The target is a ricin B lectin domain-containing protein from Rhizoctonia solani: MGIEPGLYNINNGNNNYAMMMYANNAENIPIVCVPNPNGQTQFTVEESGKGTNRYIIKSDVFKYNVGAAPDNLQKQDYPFTSLEEFEWSIEPAGTDLYKIHIPNMDAYWFLPDGPSETRILIQGAQGRPAEIWKMVKVDTKKSKSYRTHGGKIYLR

The starting binder is a 63-residue, two-helix minibinder: MSETEKEIDRLYRKALRLYYKMQEALDSSPEEDEDEVFDKYYPELERILEKLEKEDRKQREEG

Predicted complex (target, then binder):
């Protein structure tokens, strides 16, 4: 059963939440994981309408998309900020657990071992626990406020 | 890890540290001062993000 469209924190194990650091006038900024959820860890997940379990992932605050470079994965092996919509496959892997990948490719979100605040990678599946993501629904009544200053957005 | 991959890793970690410093300063400031705090920290953060975008462009190798 596919994920219900909505607002989510995207979690990998203890204290790892995907975050769009900033997208003010910059694309191709890697998506990283941080220890605690915040307003920049909230992503809208919308059905793409183009296939089963196909979705667009956007930052709630910045409205930038999470994208990837399928034709350049050897060099850009990570999801990043993009002004263009990118279609992801989000497929069930247990209760509230999912695998996220580039459609029709062996190219899965994977959080490498290492220091905290690590960049998410895209790699071929190897059956690792770090390929499994918990999609934690966010109560829309608790979305963070933001301020606009000089044409830039920051969270408060 | 390639030189470019090391540089991307270094830059995003630097950006993240600066982001946390900015958030701490914002959290400890009165609401009326928050735009000024943002102006203090954001230019360097923006510079780092621009470098990240530039390193990504080098990896793509236009052509």
């Amino acid at each position: 059963m596919g994920i219900e469209p909505g607002l989510y924190n995207i979690n990998n194990g203890n204290n790892n939440y995907a975050m769009m650091m900033y997208a003010n006038n910059a694309e191709n900024i890697p998506i990283v994981c941080v220890p605690n959820p915040n307003g920049q860890t909230q992503f809208t997940v919308e059905e793409s309408g183009k296939g089963t379990n196909r979705y667009i992932i956007k930052s709630d605050v910045f409205k930038y998309n999470v994208g990837a470079a399928p034709d350049n994965l050897q060099k850009q092996d990570y999801p990043f900020t993009s002004l263009e919509e990118f279609e992801w496959s989000i497929e069930p892997a247990g209760t509230d657990l999912y695998k996220i990948h580039i459609p029709n490719m062996d190219a899965y979100w994977f959080l490498p071992d290492g220091p905290s605040e690590t960049r998410i990678l895209i790699q071929g599946a190897q059956g690792r626990p770090a390929e499994i993501w918990k999609m934690v629904k966010v109560d829309t009544k608790k979305s963070k406020s933001y301020r606009t200053h000089g044409g830039k957005i920051y969270l408060r | 890890m390639s030189e470019t991959e090391k540089e991307i890793d270094r830059l995003y970690r630097k950006a993240l540290r600066l982001y946390y410093k900015m958030q701490e300063a914002l959290d400890s400031s009165p609401e009326e001062d928050e735009d000024e705090v943002f102006d203090k920290y954001y230019p360097e953060l923006e510079r780092i993000l621009e470098k990240l975008e530039k390193e990504d462009r080098k990896q793509r190798e236009e052509g």

The site combines a hydrophobic patch (target Met21, Tyr22, Ile29 and Val32), several polar loops, and a largely basic stretch from target Arg147 to Arg156. Both binder helices touch the patch, while acidic binder residues face the basic stretch. All structures and effects on binding described here are computed, and none has been tested by experiment. Mutations are always in the binder, and the starting design is the first running best.

Q: If Glu53 to Ser were the only difference from the running best, would predicted binding remain the same?

A: No, it would increase greatly. Glu53, in helix 2, only grazes the target loop from Ala26 to Ile29, whereas Ser hydrogen-bonds to the backbone of target Glu27. A short hydroxyl probably fits here better than a long carboxylate beside another acid. Binder Leu49 and Leu52 also gain packing on target Ala23 and Pro30, respectively. Ser53 is carried forward.

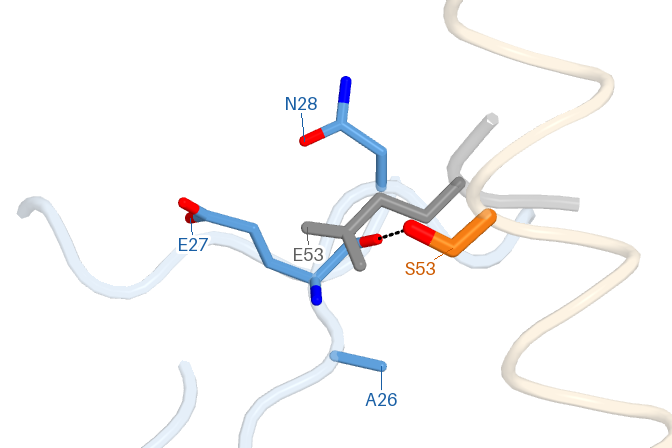
Glu53 to Ser beside target Ala26, Glu27 and Asn28, with the old side chain gray, the new one orange and target residues blue. Dashes in these pictures mark polar contacts in a single prediction; the text counts only contacts that most of the models share.

Q: How does predicted affinity change with Gln23 to Glu and Gln59 to Leu?

A: It rises. Both glutamines make only marginal contact. In helix 1, Glu23 now forms a salt bridge with target Arg156, and late in helix 2, Leu59 rests against target Tyr78. Either the charge pairing or the hydrophobic contact could account for the gain. Both mutations join the running best.

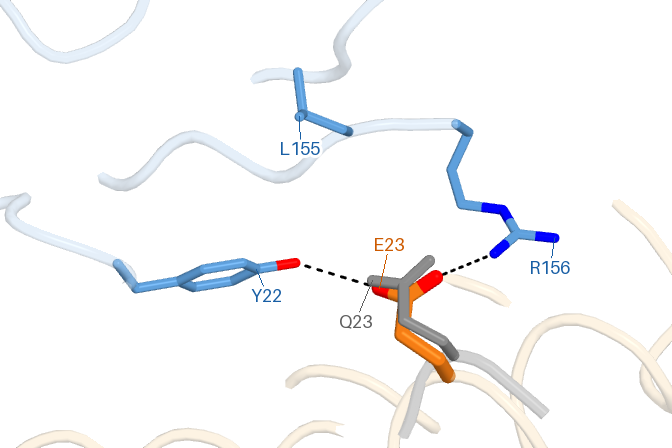
Gln23 to Glu, with target Tyr22, Leu155 and Arg156.

Q: Is Tyr42 to Met a predicted upgrade over the running best for binding?

A: No, it's a downgrade. Tyr42, in helix 2, lies against target Tyr22, Asn24 and Lys152 and hydrogen-bonds to that asparagine. Met touches target Tyr22 and Tyr154 but loses the hydrogen bond, suggesting that this partly polar surface prefers a ring with a hydroxyl. Tyr42 stays.

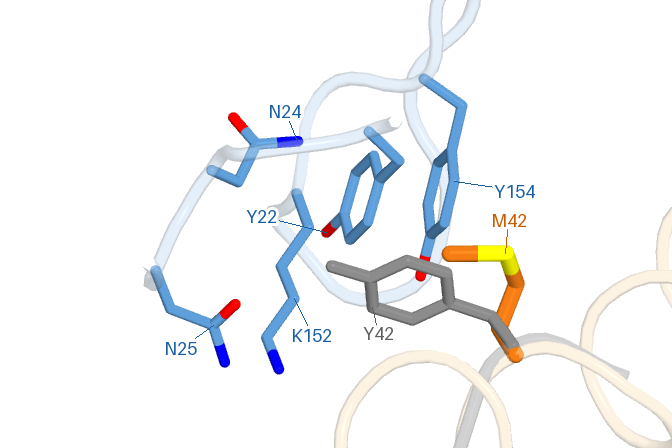
Tyr42 to Met, with target Tyr22, Asn24, Lys152 and Tyr154.

Q: Is the mutant with Tyr12 to Glu and Glu46 to Lys expected to hold the target more tightly?

A: Seemingly not; its predicted grip loosens sharply. No reliable bound arrangement emerges, so only the old contacts offer clues. Tyr12, in helix 1, covers target Met21, Ile29 and Val32, an unwelcoming surface for a charge. Glu46, in helix 2, pairs with target Lys152, which a lysine would likely repel. Either mutation could be responsible, and neither is kept.

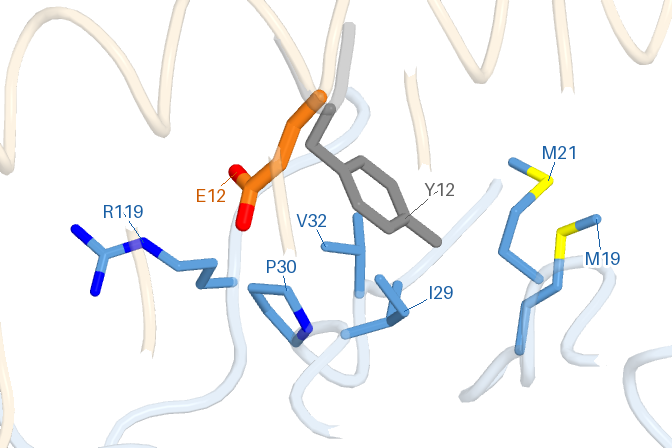
Tyr12 to Glu, laid onto the earlier design's pose, with target Met21, Ile29 and Val32.

Q: If Leu52 to Ala and Asp56 to Glu were the only differences, would modeled binding remain the same?

A: No, it would decrease greatly. In helix 2, Leu52 sits against target Ile29 and Pro30, while Ala makes no lasting contact. Glu56 keeps the hydrogen bond to target Tyr78 but lacks Asp's packing on that residue and on target Asn28. Lost packing at either position may explain the drop, and both mutations are discarded.

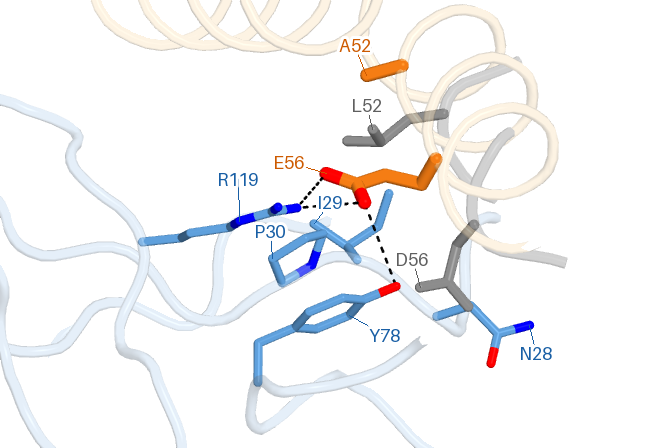
Leu52 to Ala and Asp56 to Glu, with target Asn28, Ile29, Pro30 and Tyr78.

Q: What happens to predicted affinity with Leu45 to Phe and Leu52 to Lys?

A: It falls steeply, and the mutant cannot be placed on the target with confidence. Leu45, in helix 2, only brushes target Tyr22, and Phe adds bulk there. Lys52 puts a charge where leucine meets the nonpolar target Ile29 and Pro30, a plausible mismatch, though this pair alone cannot assign blame. Neither is kept.

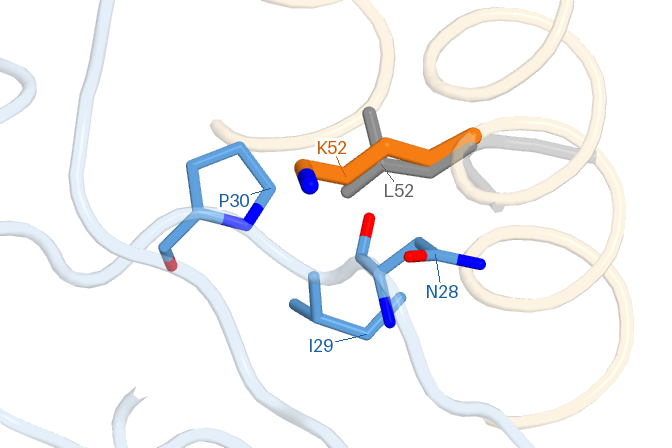
Leu52 to Lys, laid onto the earlier design's pose, with target Asn28, Ile29 and Pro30.

Q: Are Glu5 to Ala and Glu50 to Ala together an upgrade for predicted binding?

A: No, they're a downgrade. Position 5, in helix 1, scarcely reaches target Arg119 with either side chain. Glu50, in helix 2, hydrogen-bonds to target Asn25, which Ala's side chain cannot do. That lost bond is a possible cause, although the mutations are not tested separately. Both glutamates stay.

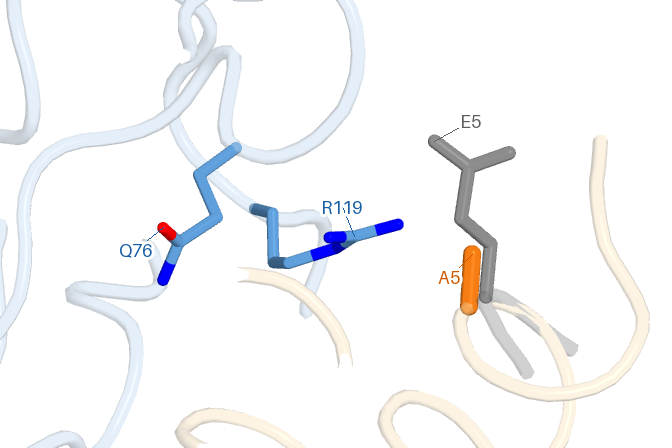
Glu5 to Ala, with target Gln76 and Arg119.

Q: Does the mutant with Tyr42 to Met and Arg60 to Gln hold on more tightly in the model?

A: Seemingly not; its predicted grip loosens. Met42 touches target Tyr22 but again gives up target Asn24 and Lys152. At the end of helix 2, Gln60 packs against target Gln76, where Arg only skims target Asn72 and Phe80. Met42 is unfavorable alone, so Gln60's effect is unclear. The running best is unchanged.

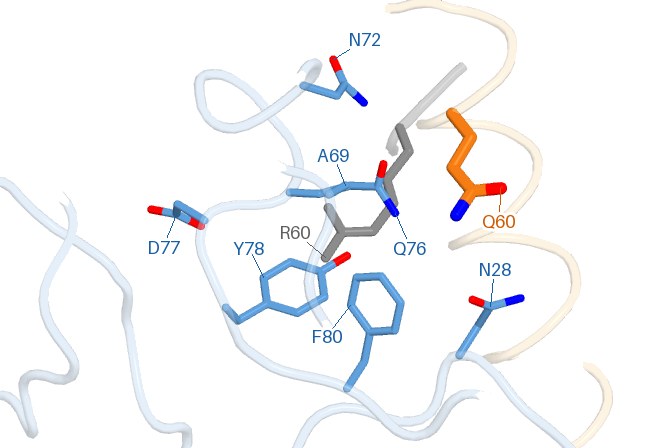
Arg60 to Gln, with target Asn72, Gln76 and Phe80.

Q: If only Ile8 to Val and Leu45 to Ala were introduced, would predicted binding stay the same?

A: No, it would decrease. Position 8, in helix 1, remains at the fringe of target Pro30 and Tyr78, and Ala45 loses a faint contact with target Tyr22. These small changes explain little. Binder Tyr12 also shifts from target Met21 and Ile29 toward Arg119, so the smaller side chains may alter how the helices sit. Neither is retained.

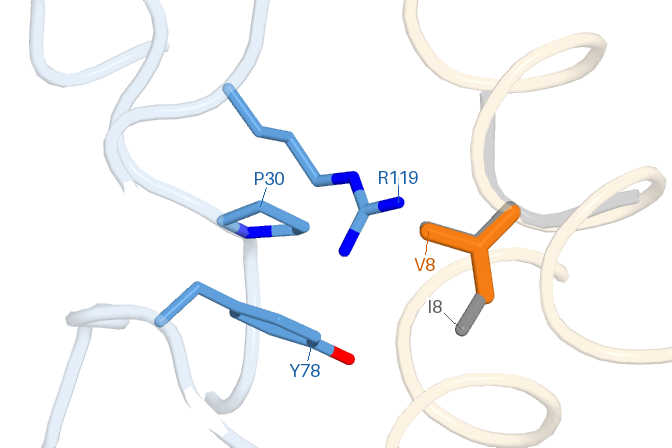
Ile8 to Val, with target Pro30, Tyr78 and Arg119.

Q: What change in predicted affinity follows from Asp9 to Phe and Glu34 to Asn?

A: It falls a long way. Asp9, in helix 1, forms a salt bridge with target Arg119, which Phe hardly touches. Early in helix 2, Asn34 preserves Glu's backbone hydrogen bond to target Tyr154 but loses the salt bridge to target Arg156. Taking acidic partners away from these arginines is probably costly, in unknown shares. Both acids stay.

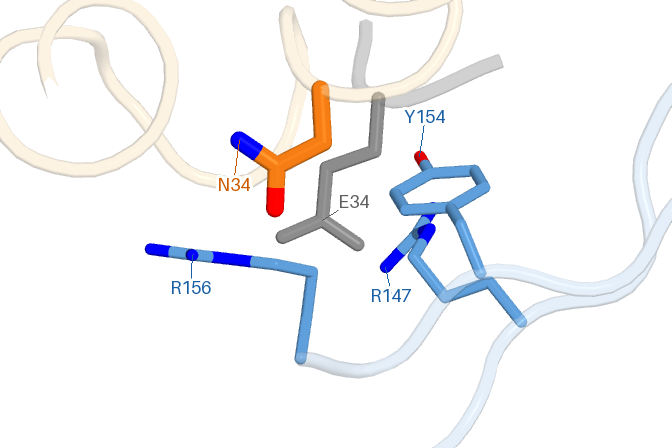
Glu34 to Asn, with target Arg147, Tyr154 and Arg156.

Q: Is Leu45 to Phe by itself an upgrade for modeled binding?

A: No, it's a downgrade. Phe makes fuller contact with target Tyr22, but binder Tyr12 leaves target Met21 and Ile29, hinting that the bulk disturbs packing elsewhere. The decline is milder than when Lys52 accompanies it, which suggests that the lysine adds harm of its own. Leu45 stays.

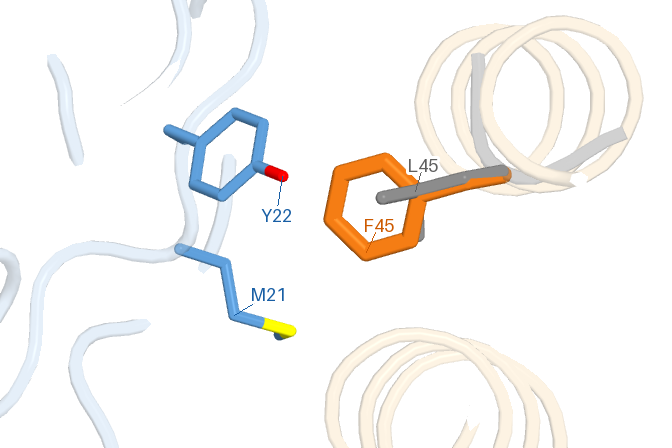
Leu45 to Phe, with target Met21 and Tyr22.

Q: Is the mutant with Met1 to His and Asp35 to Leu predicted to grip more tightly?

A: Seemingly not; its modeled hold weakens. The binder's first residue has little contact either way. Asp35, in helix 2, forms a salt bridge with target Arg147 and hydrogen bonds with target His149 and Tyr154. Leu still touches both rings but makes none of those bonds, the likelier source of the loss. Neither mutation is kept.

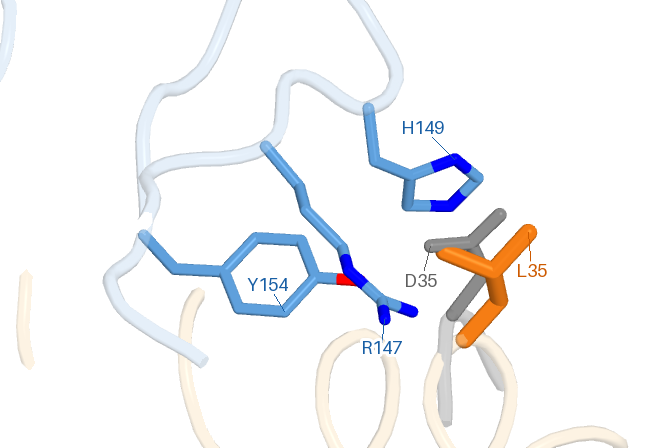
Asp35 to Leu, with target Arg147, His149 and Tyr154.

Q: If Met22 to Lys and Gly63 to Asn were the only differences, would computed binding remain the same?

A: No, it would increase. In helix 1, Lys22 trades Met's packing on target Tyr22 for a glancing contact with target Gln40. At the binder's tail, where Gly has no stable partner, Asn63 packs against and hydrogen-bonds to target Gln74. This may anchor the end of the chain, although contacts along helix 1 also rearrange. Both mutations are carried forward.

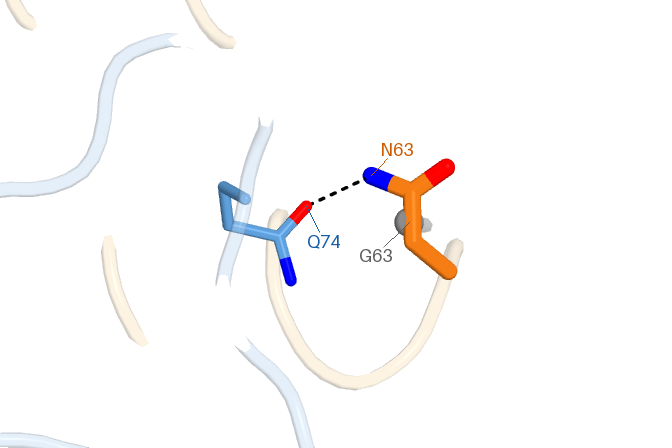
Gly63 to Asn, with target Gln74.

Q: How does predicted affinity respond to Tyr20 to Phe?

A: It holds about steady. Either ring at this helix 1 position lies against target Val34 and Pro35, so the hydroxyl appears dispensable on this nonpolar surface. The running best keeps Tyr20.

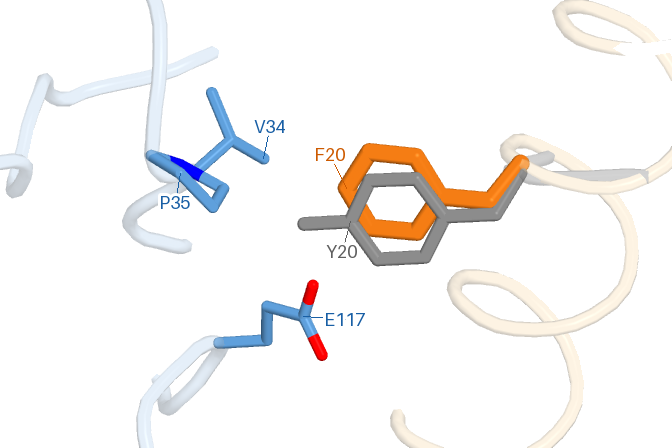
Tyr20 to Phe, with target Val34, Pro35 and Glu117.

Q: Is Arg60 to Tyr an upgrade over the running best for predicted binding?

A: No, it's a downgrade. In the current running best, Arg60 lies against target Ala69 and Phe80, forms a salt bridge with target Asp77, and bonds through its backbone to target Asn72. Tyr instead hydrogen-bonds to target Asp71 and touches target Asn72 and Gln76. These contacts apparently do not make up for the lost charge pair and packing. Arg60 stays.

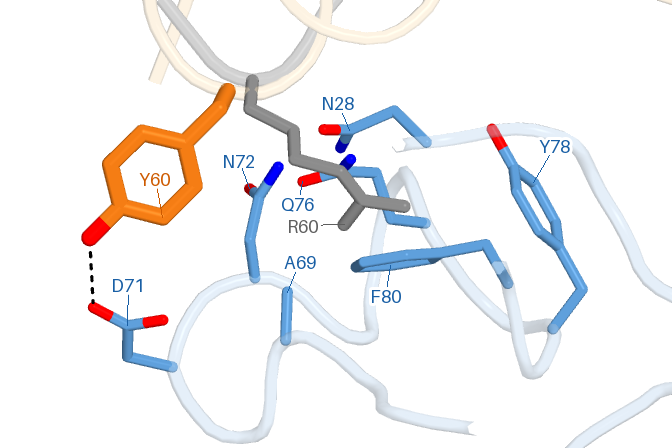
Arg60 to Tyr, with target Ala69, Asp71, Asn72, Gln76 and Phe80.

Q: Does the mutant with Tyr12 to Leu and Arg60 to Gln have a tighter predicted hold?

A: Seemingly not; its modeled grip slackens. Leu12 retains Tyr's contact with target Val32 but not with target Arg119. Gln60 touches target Gln76 and gives up Arg's interactions, including the salt bridge. This fits a preference for a positive charge at position 60, though Leu12 may contribute. Neither is adopted.

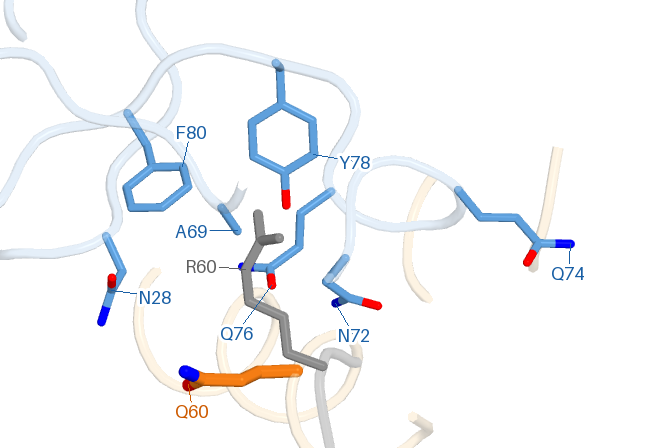
Arg60 to Gln, with target Ala69, Asn72, Gln76 and Phe80.

Q: If Asn63 to Leu were the only difference, would predicted binding remain the same?

A: No, it would decrease. Leu loses both the hydrogen bond and the packing with target Gln74, and merely grazes target Asn72. This single mutation supports the idea that a polar amide is useful at the tail. Asn63 stays.

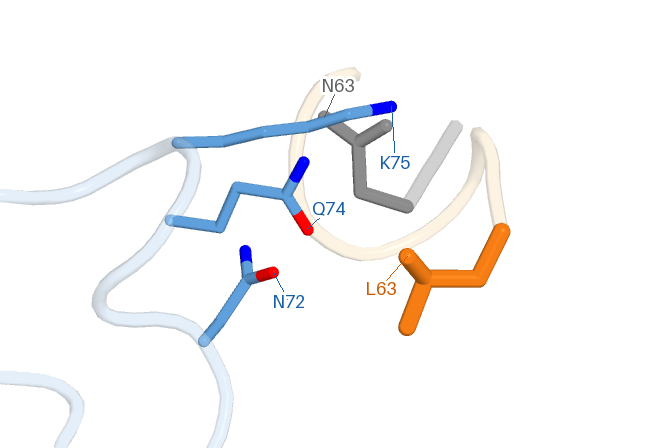
Asn63 to Leu, with target Asn72, Gln74 and Lys75.

The best design overall carries Met22 to Lys, Gln23 to Glu, Glu53 to Ser, Gln59 to Leu and Gly63 to Asn. It is predicted to bind far better than the start, with a confidently modeled interface.

Its sequence is: MSETEKEIDRLYRKALRLYYKKEEALDSSPEEDEDEVFDKYYPELERILEKLSKEDRKLREEN

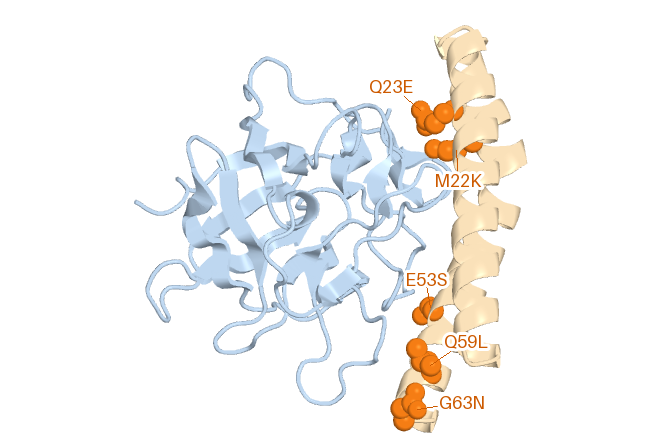
The whole final complex, with the target pale blue, the binder pale orange and the side chains that differ from the start as orange spheres.

Against this target, the predictions favor a hydrophobic center in which binder Tyr12, Leu16, Leu49 and Leu52 cover target Met21, Ile29, Pro30 and Val32. Binder position 20 accepts Tyr or Phe, position 42 prefers Tyr to Met, and position 45 does best with Leu among the residues tried. The clearest single gain comes from a small hydrogen-bonding side chain, Ser53, beside the backbone of target Glu27.

Around that center, the predictions favor matched charges and polar partners. Binder Asp27, Glu34, Asp35 and Glu46 meet target Arg147, Lys152 and Arg156, while binder Arg60 and Asn63 engage target Asp77 and Gln74. They disfavor Tyr at position 60 and Leu at position 63. On the less certain evidence of paired mutations, they also argue against placing a charge at binder position 12 or 52, shrinking Leu52, and neutralizing or reversing the acids that face the target's basic residues.